# Nanobody substitutions against a thioredoxin domain-containing protein

The target is a thioredoxin domain-containing protein: MKKLENYEQILNKIKEEEYFLLYVSMNNCSVCQVDMPKVEKIVNEQNFPAYHIEASEIPEAVGQLNLFSVPVVILFYEGKEIHRQAKIIDFEELNYRIEQISENK

The starting nanobody, numbered sequentially along its chain: EVQLVESGGGLVQPGGSLRLSCAASGFTISTNLMAWYRQAPGKGRELVAGITVKGKTTYADSVKGRFTISRDNAKNTLYLQMNSLRPEDTAVYYCAAVLLDPPSLDIITHWGQGTLVTVSS

Backbone model:
């Protein structure tokens, strides 16, 4: 997953992409490190656009995206958040949601 | 125990300067996201400035070019240098630390008590 470095880049993806996944982590989150390759596998198999951020590097994102925990996965569709999971990611549900978006574009 | 203690607030004339300090204990400021927020009378708390682990700084548009966030890692202290102060900068200023709690995976924001800055015209 390509890393976004600032909040402006996040806003640009929300405006530019028909759909994408945002993965949110923090440096000292071992669960985030274990889960990231699992998310990558799903998005790569579905050819789904995906980006990640380090929440400790983007202070605006913590407040603006209501990031109360990590890891977080957020699905955006047509500039709107349509799905979110936090802390414990249900990868079966995530894959299902991505399939539904990909099939209905 | 995480503690943040602000100091350096006070009364200042428009165009003046103040330097706010935030002494941190119970964690290391250089390994966490640190920020200054402010709350003016009748308004919500807003981000003023942030500094990341890598030292990247961000500022609210209203303070860019006038305020500078910095830290002294040896003293475990965060600073806000406020220049060219205006009456609209009048607020309680809060030091904030954004920490991950590894057992819960929560992102917890710790706040200081606040320090009052009054800019009188």

All structures and outcomes here are computed by a structural model, so they are plausible predictions that no experiment has checked.

## 1. What does L33I + L100T do to the nanobody?

The pair is predicted to weaken binding greatly, so the starting design remains the baseline. There, L33 in CDR1 rests against the target's S56 and P59, while L100 in CDR3 covers target M26, N28, C29 and V70. The variant cannot be placed reliably. Threonine may be too small and polar for its patch, but either substitution could be responsible.

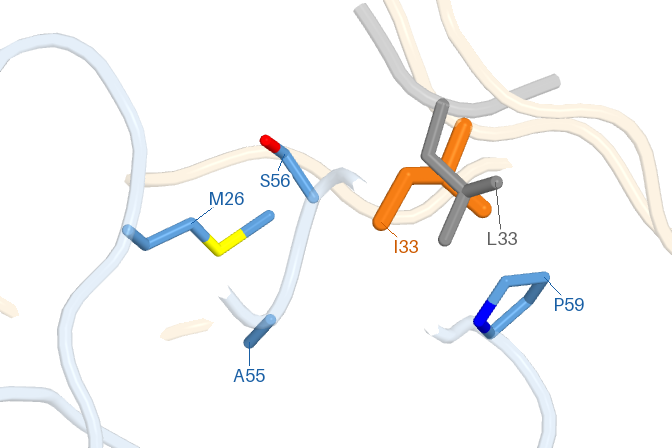
L33I near target S56 and P59, with the old side chain gray, the new one orange and target residues blue. These views use one predicted model apiece and draw its polar contacts as dashes; the text follows the consensus of the predictions, so the two can differ.

## 2. How does L105Y + D106Q fare in CDR3?

It underperforms in silico. Binder L105 touches target V31 and K87 and forms a backbone hydrogen bond with V70, while binder D106 makes a salt bridge to K87. The new contacts are uncertain, but glutamine lacks the charge for that bridge, and tyrosine may crowd the leucine's site.

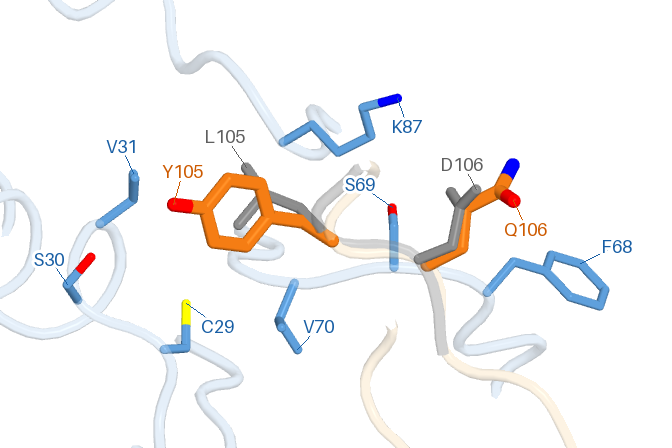
L105Y + D106Q beside target V31, V70 and K87.

## 3. What happens with T52Y in CDR2?

T52Y is predicted to diminish binding sharply. The binder's threonine lies against target E57, and the model finds no dependable arrangement with tyrosine. A large ring probably needs more room than this spot offers.

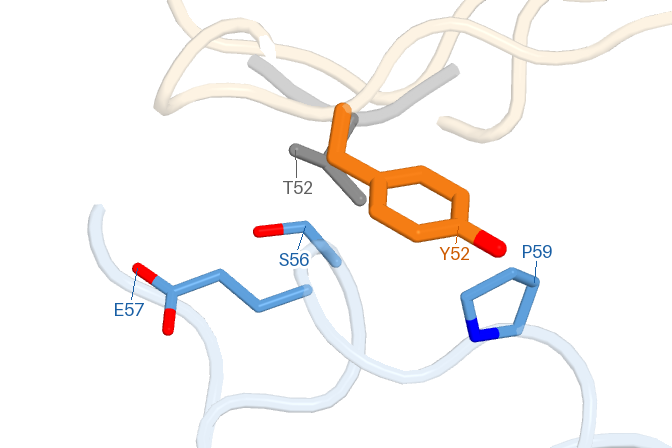
T52Y with target S56, E57 and P59.

## 4. What comes of I107L in CDR3?

The variant is predicted to bind more weakly. Binder I107 nestles among target M26, L67, F68 and S69, its backbone hydrogen-bonded to that of F68. Leucine's placement is unresolved. Because it matches isoleucine in size and hydrophobicity, the loss suggests that the site prefers branching at the beta carbon, next to the backbone.

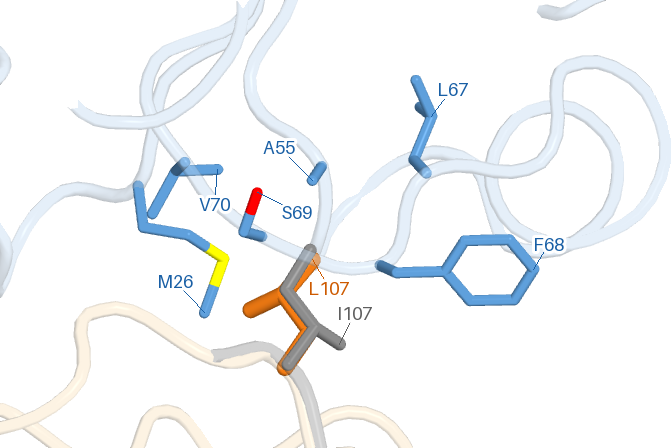
I107L among target M26, L67, F68 and S69.

## 5. How does I107F compare with the baseline?

I107F underperforms by a wide margin in silico. The isoleucine's contacts around target M26 and F68 give way to an uncertain pose. Phenylalanine is hydrophobic too, so its broad, rigid ring is the likely difficulty.

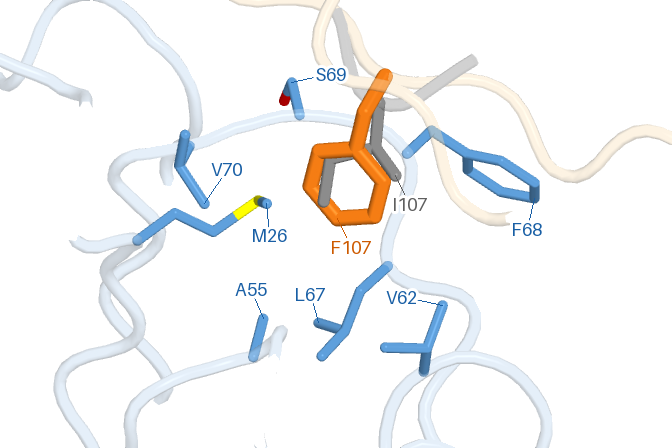
I107F near target M26, V62, L67 and F68.

## 6. What is the effect of T52R?

Arginine here is predicted to weaken binding severely. It could in principle pair with target E57, which the binder's threonine touches, but no trustworthy pose emerges. As with tyrosine, bulk seems to be the problem, even with a complementary charge.

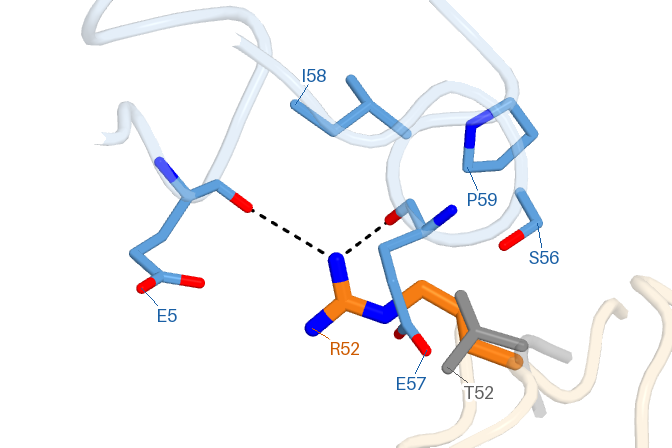
T52R alongside target E5, E57 and P59.

## 7. What does T52Q + T58A do in CDR2?

Together they are predicted to diminish binding. In the baseline, binder T52 meets target E57, and binder T58 meets P59 and E60. The variant's contacts are unknown. Glutamine may be too long and alanine too short, though this round cannot separate their effects.

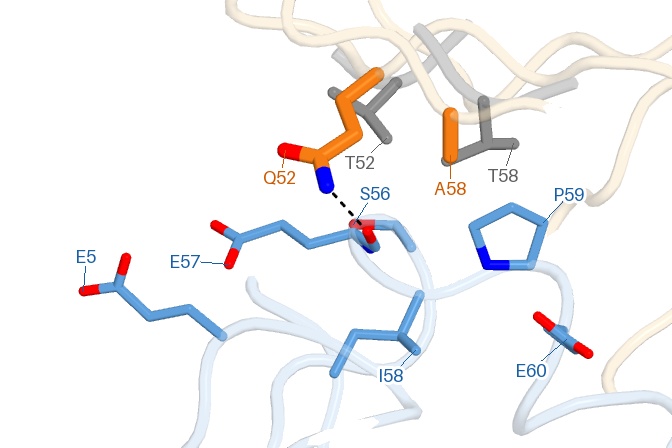
T52Q + T58A facing target E57, P59 and E60.

## 8. How does the nanobody respond to L105I?

It is predicted to bind more weakly. Binder L105 leans on target V31 and K87, whereas the isoleucine variant has no settled position. Branching nearer the backbone may spoil that fit or disturb the backbone hydrogen bond to target V70.

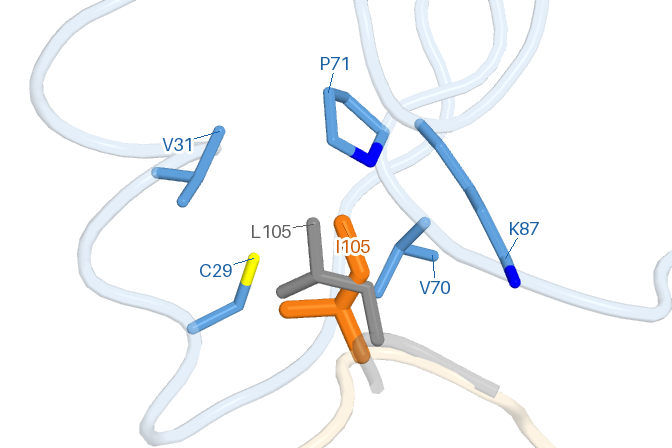
L105I next to target V31, V70 and K87.

## 9. What follows from I107R?

This substitution is predicted to diminish binding greatly. The model cannot place the variant with confidence. Arginine brings a long, charged side chain to where isoleucine meets the target's nonpolar M26, L67 and F68, probably a mismatch in both shape and chemistry.

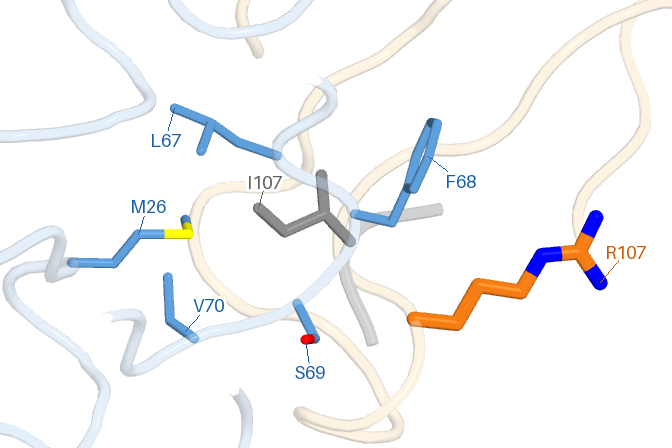
I107R with target M26, L67, F68 and S69.

## 10. Where does L99G + D106E rank?

This CDR3 pair underperforms the baseline in silico and yields no reliable pose. Binder L99 has no lasting target contact, but glycine could loosen the loop. Glutamate keeps the charge of binder D106, yet its extra length may misalign the salt bridge to target K87.

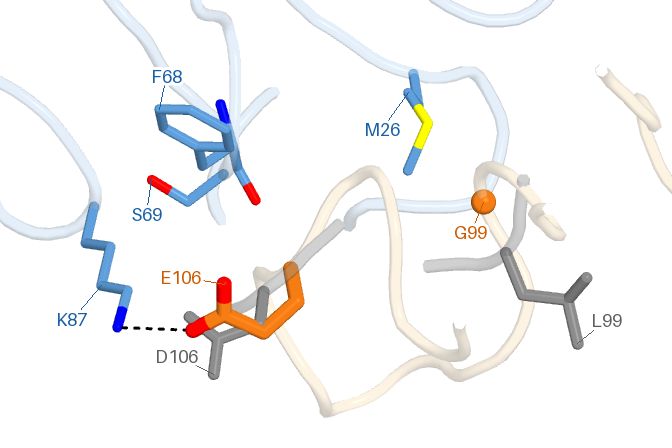
L99G + D106E near target F68, S69 and K87.

## 11. What happens with L100F in CDR3?

L100F is predicted to boost binding greatly and becomes the baseline. Phenylalanine touches the same target residues as leucine: M26, N28, C29 and V70. Its wider face plausibly covers this largely nonpolar patch more fully. Elsewhere, binder K54 loses its contact with target E57.

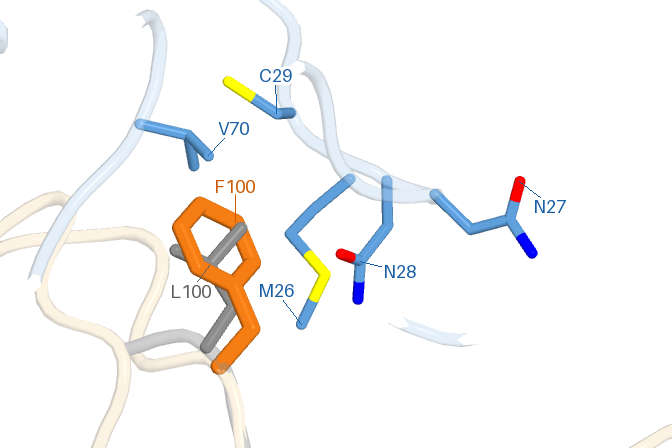
L100F beside target M26, N28, C29 and V70.

## 12. How does L105T fare on this baseline?

L105T is predicted to weaken binding and is set aside. Threonine keeps the backbone hydrogen bond to target V70 but loses leucine's contacts with V31 and K87, suggesting that it is too short to reach them. Binder S104 also loses its hydrogen bond to target K87, and target N28 now touches binder P102 instead of F100.

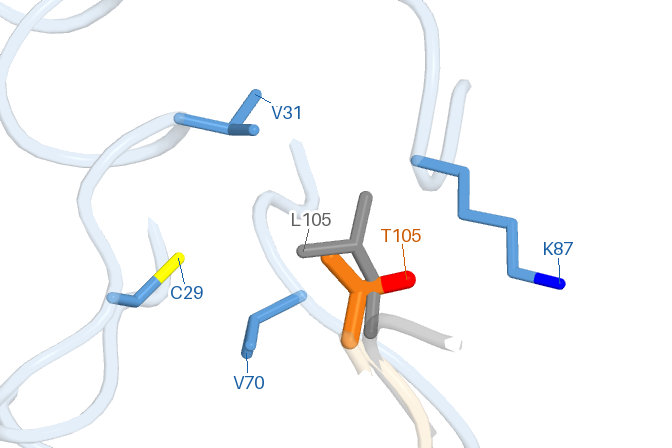
L105T with target C29, V31, V70 and K87.

## 13. What is the effect of K56N + I107W?

The variant is predicted to bind far more weakly. In the baseline, K56 in CDR2 hydrogen-bonds to the backbone of target E5, and binder I107 sits by target M26 and F68. Neither replacement can be located reliably. An oversized tryptophan would fit the pattern of I107F, although K56N may contribute.

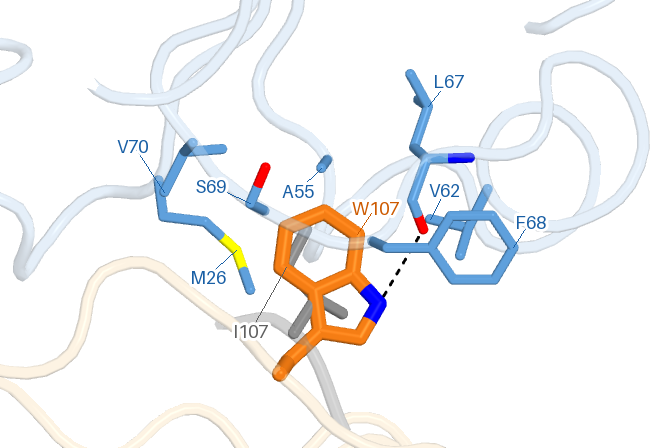
I107W among target M26, V62, L67 and F68.

## 14. What comes of K56R + T58V in CDR2?

The pair is predicted to strengthen binding, and both substitutions join the baseline. Binder V58 touches target P59 and E60, where threonine in the preceding baseline reaches only P59, and binder T52 gains contact with P59. Binder R56 merely grazes target E5, without lysine's hydrogen bond. Trading threonine's hydroxyl for a methyl may suit the nonpolar proline ring, but neither substitution is tested alone.

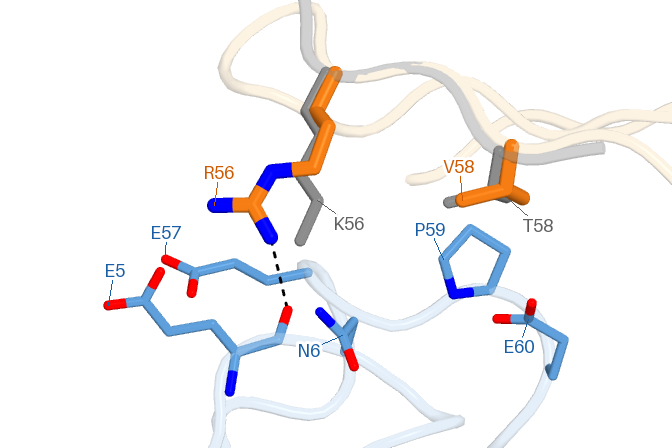
K56R + T58V facing target E5, E57, P59 and E60.

## 15. How does V53P + P103A compare?

It outperforms the baseline in silico, and both substitutions are carried forward. P53 in CDR2 rests against target S56, whereas valine has no consistent contact. Position 103 in CDR3 makes no stable target contact before or after. The added contact or altered loop flexibility could explain the gain, which belongs to the pair.

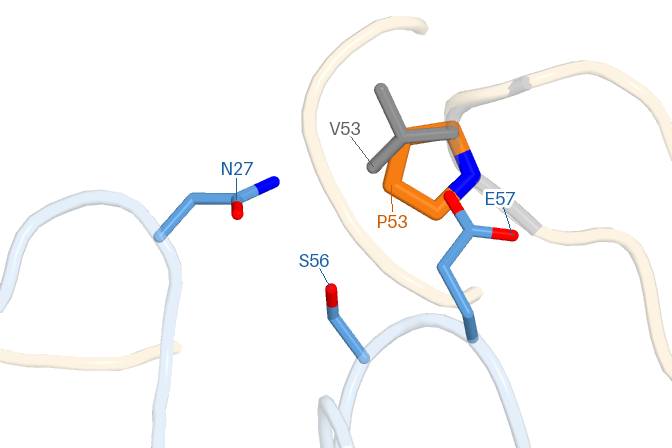
V53P near target N27, S56 and E57.

## 16. What does F100Y + I107V do in CDR3?

Predicted binding is about the same, so the baseline stays. Binder Y100 keeps target M26, C29 and V70 but loses N28. Binder V107 trades target L67 for V70 and retains the other contacts, including the backbone hydrogen bond to F68. Keeping an aromatic ring and a beta-branched side chain may preserve the fit, though opposing effects could also cancel.

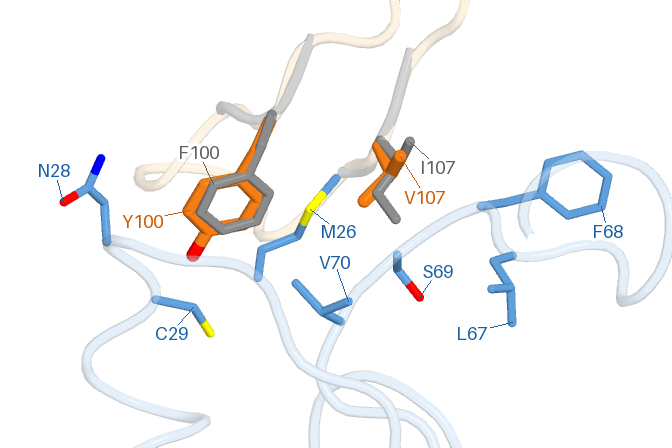
F100Y + I107V with target M26, N28, C29, F68 and V70.

## Which design ranks highest?

The design from round 15 does, carrying V53P + K56R + T58V + L100F + P103A. It is predicted to bind far more tightly than the start, with a confidently modelled interface.

Its sequence is: EVQLVESGGGLVQPGGSLRLSCAASGFTISTNLMAWYRQAPGKGRELVAGITPKGRTVYADSVKGRFTISRDNAKNTLYLQMNSLRPEDTAVYYCAAVLFDPASLDIITHWGQGTLVTVSS

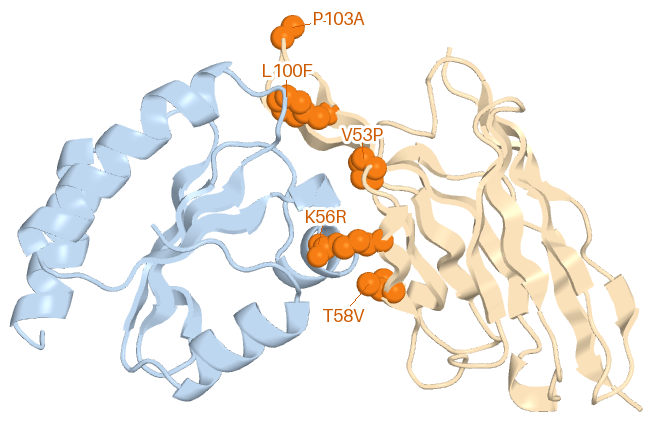
The whole final complex, with the target pale blue, the binder pale orange and side chains that differ from the start as orange spheres.

## What does this target want from a binder?

In CDR3, the predictions favor an aromatic ring at binder position 100, over target M26, C29 and V70. L100F is the only gain traced to a single substitution. They also favor a compact, beta-branched hydrophobic residue at 107, leucine at 105 and probably aspartate at 106, opposite target K87. Backbone hydrogen bonds to target F68 and V70 anchor this stretch.

In CDR2, they favor the small T52 beside target E57, along with P53, R56 and V58, each supported only as part of a pair. In the final model, binder R56 hydrogen-bonds to target E5 and E57, while binder L33, T52, V58 and framework L47 gather around target P59.

The predictions argue against long or bulky side chains at binder position 52, against leucine, aromatic rings or arginine at 107, and against beta-branched residues at 105. Shape appears to matter as much as hydrophobicity, since even exchanging leucine and isoleucine at 105 or 107 is predicted to weaken binding.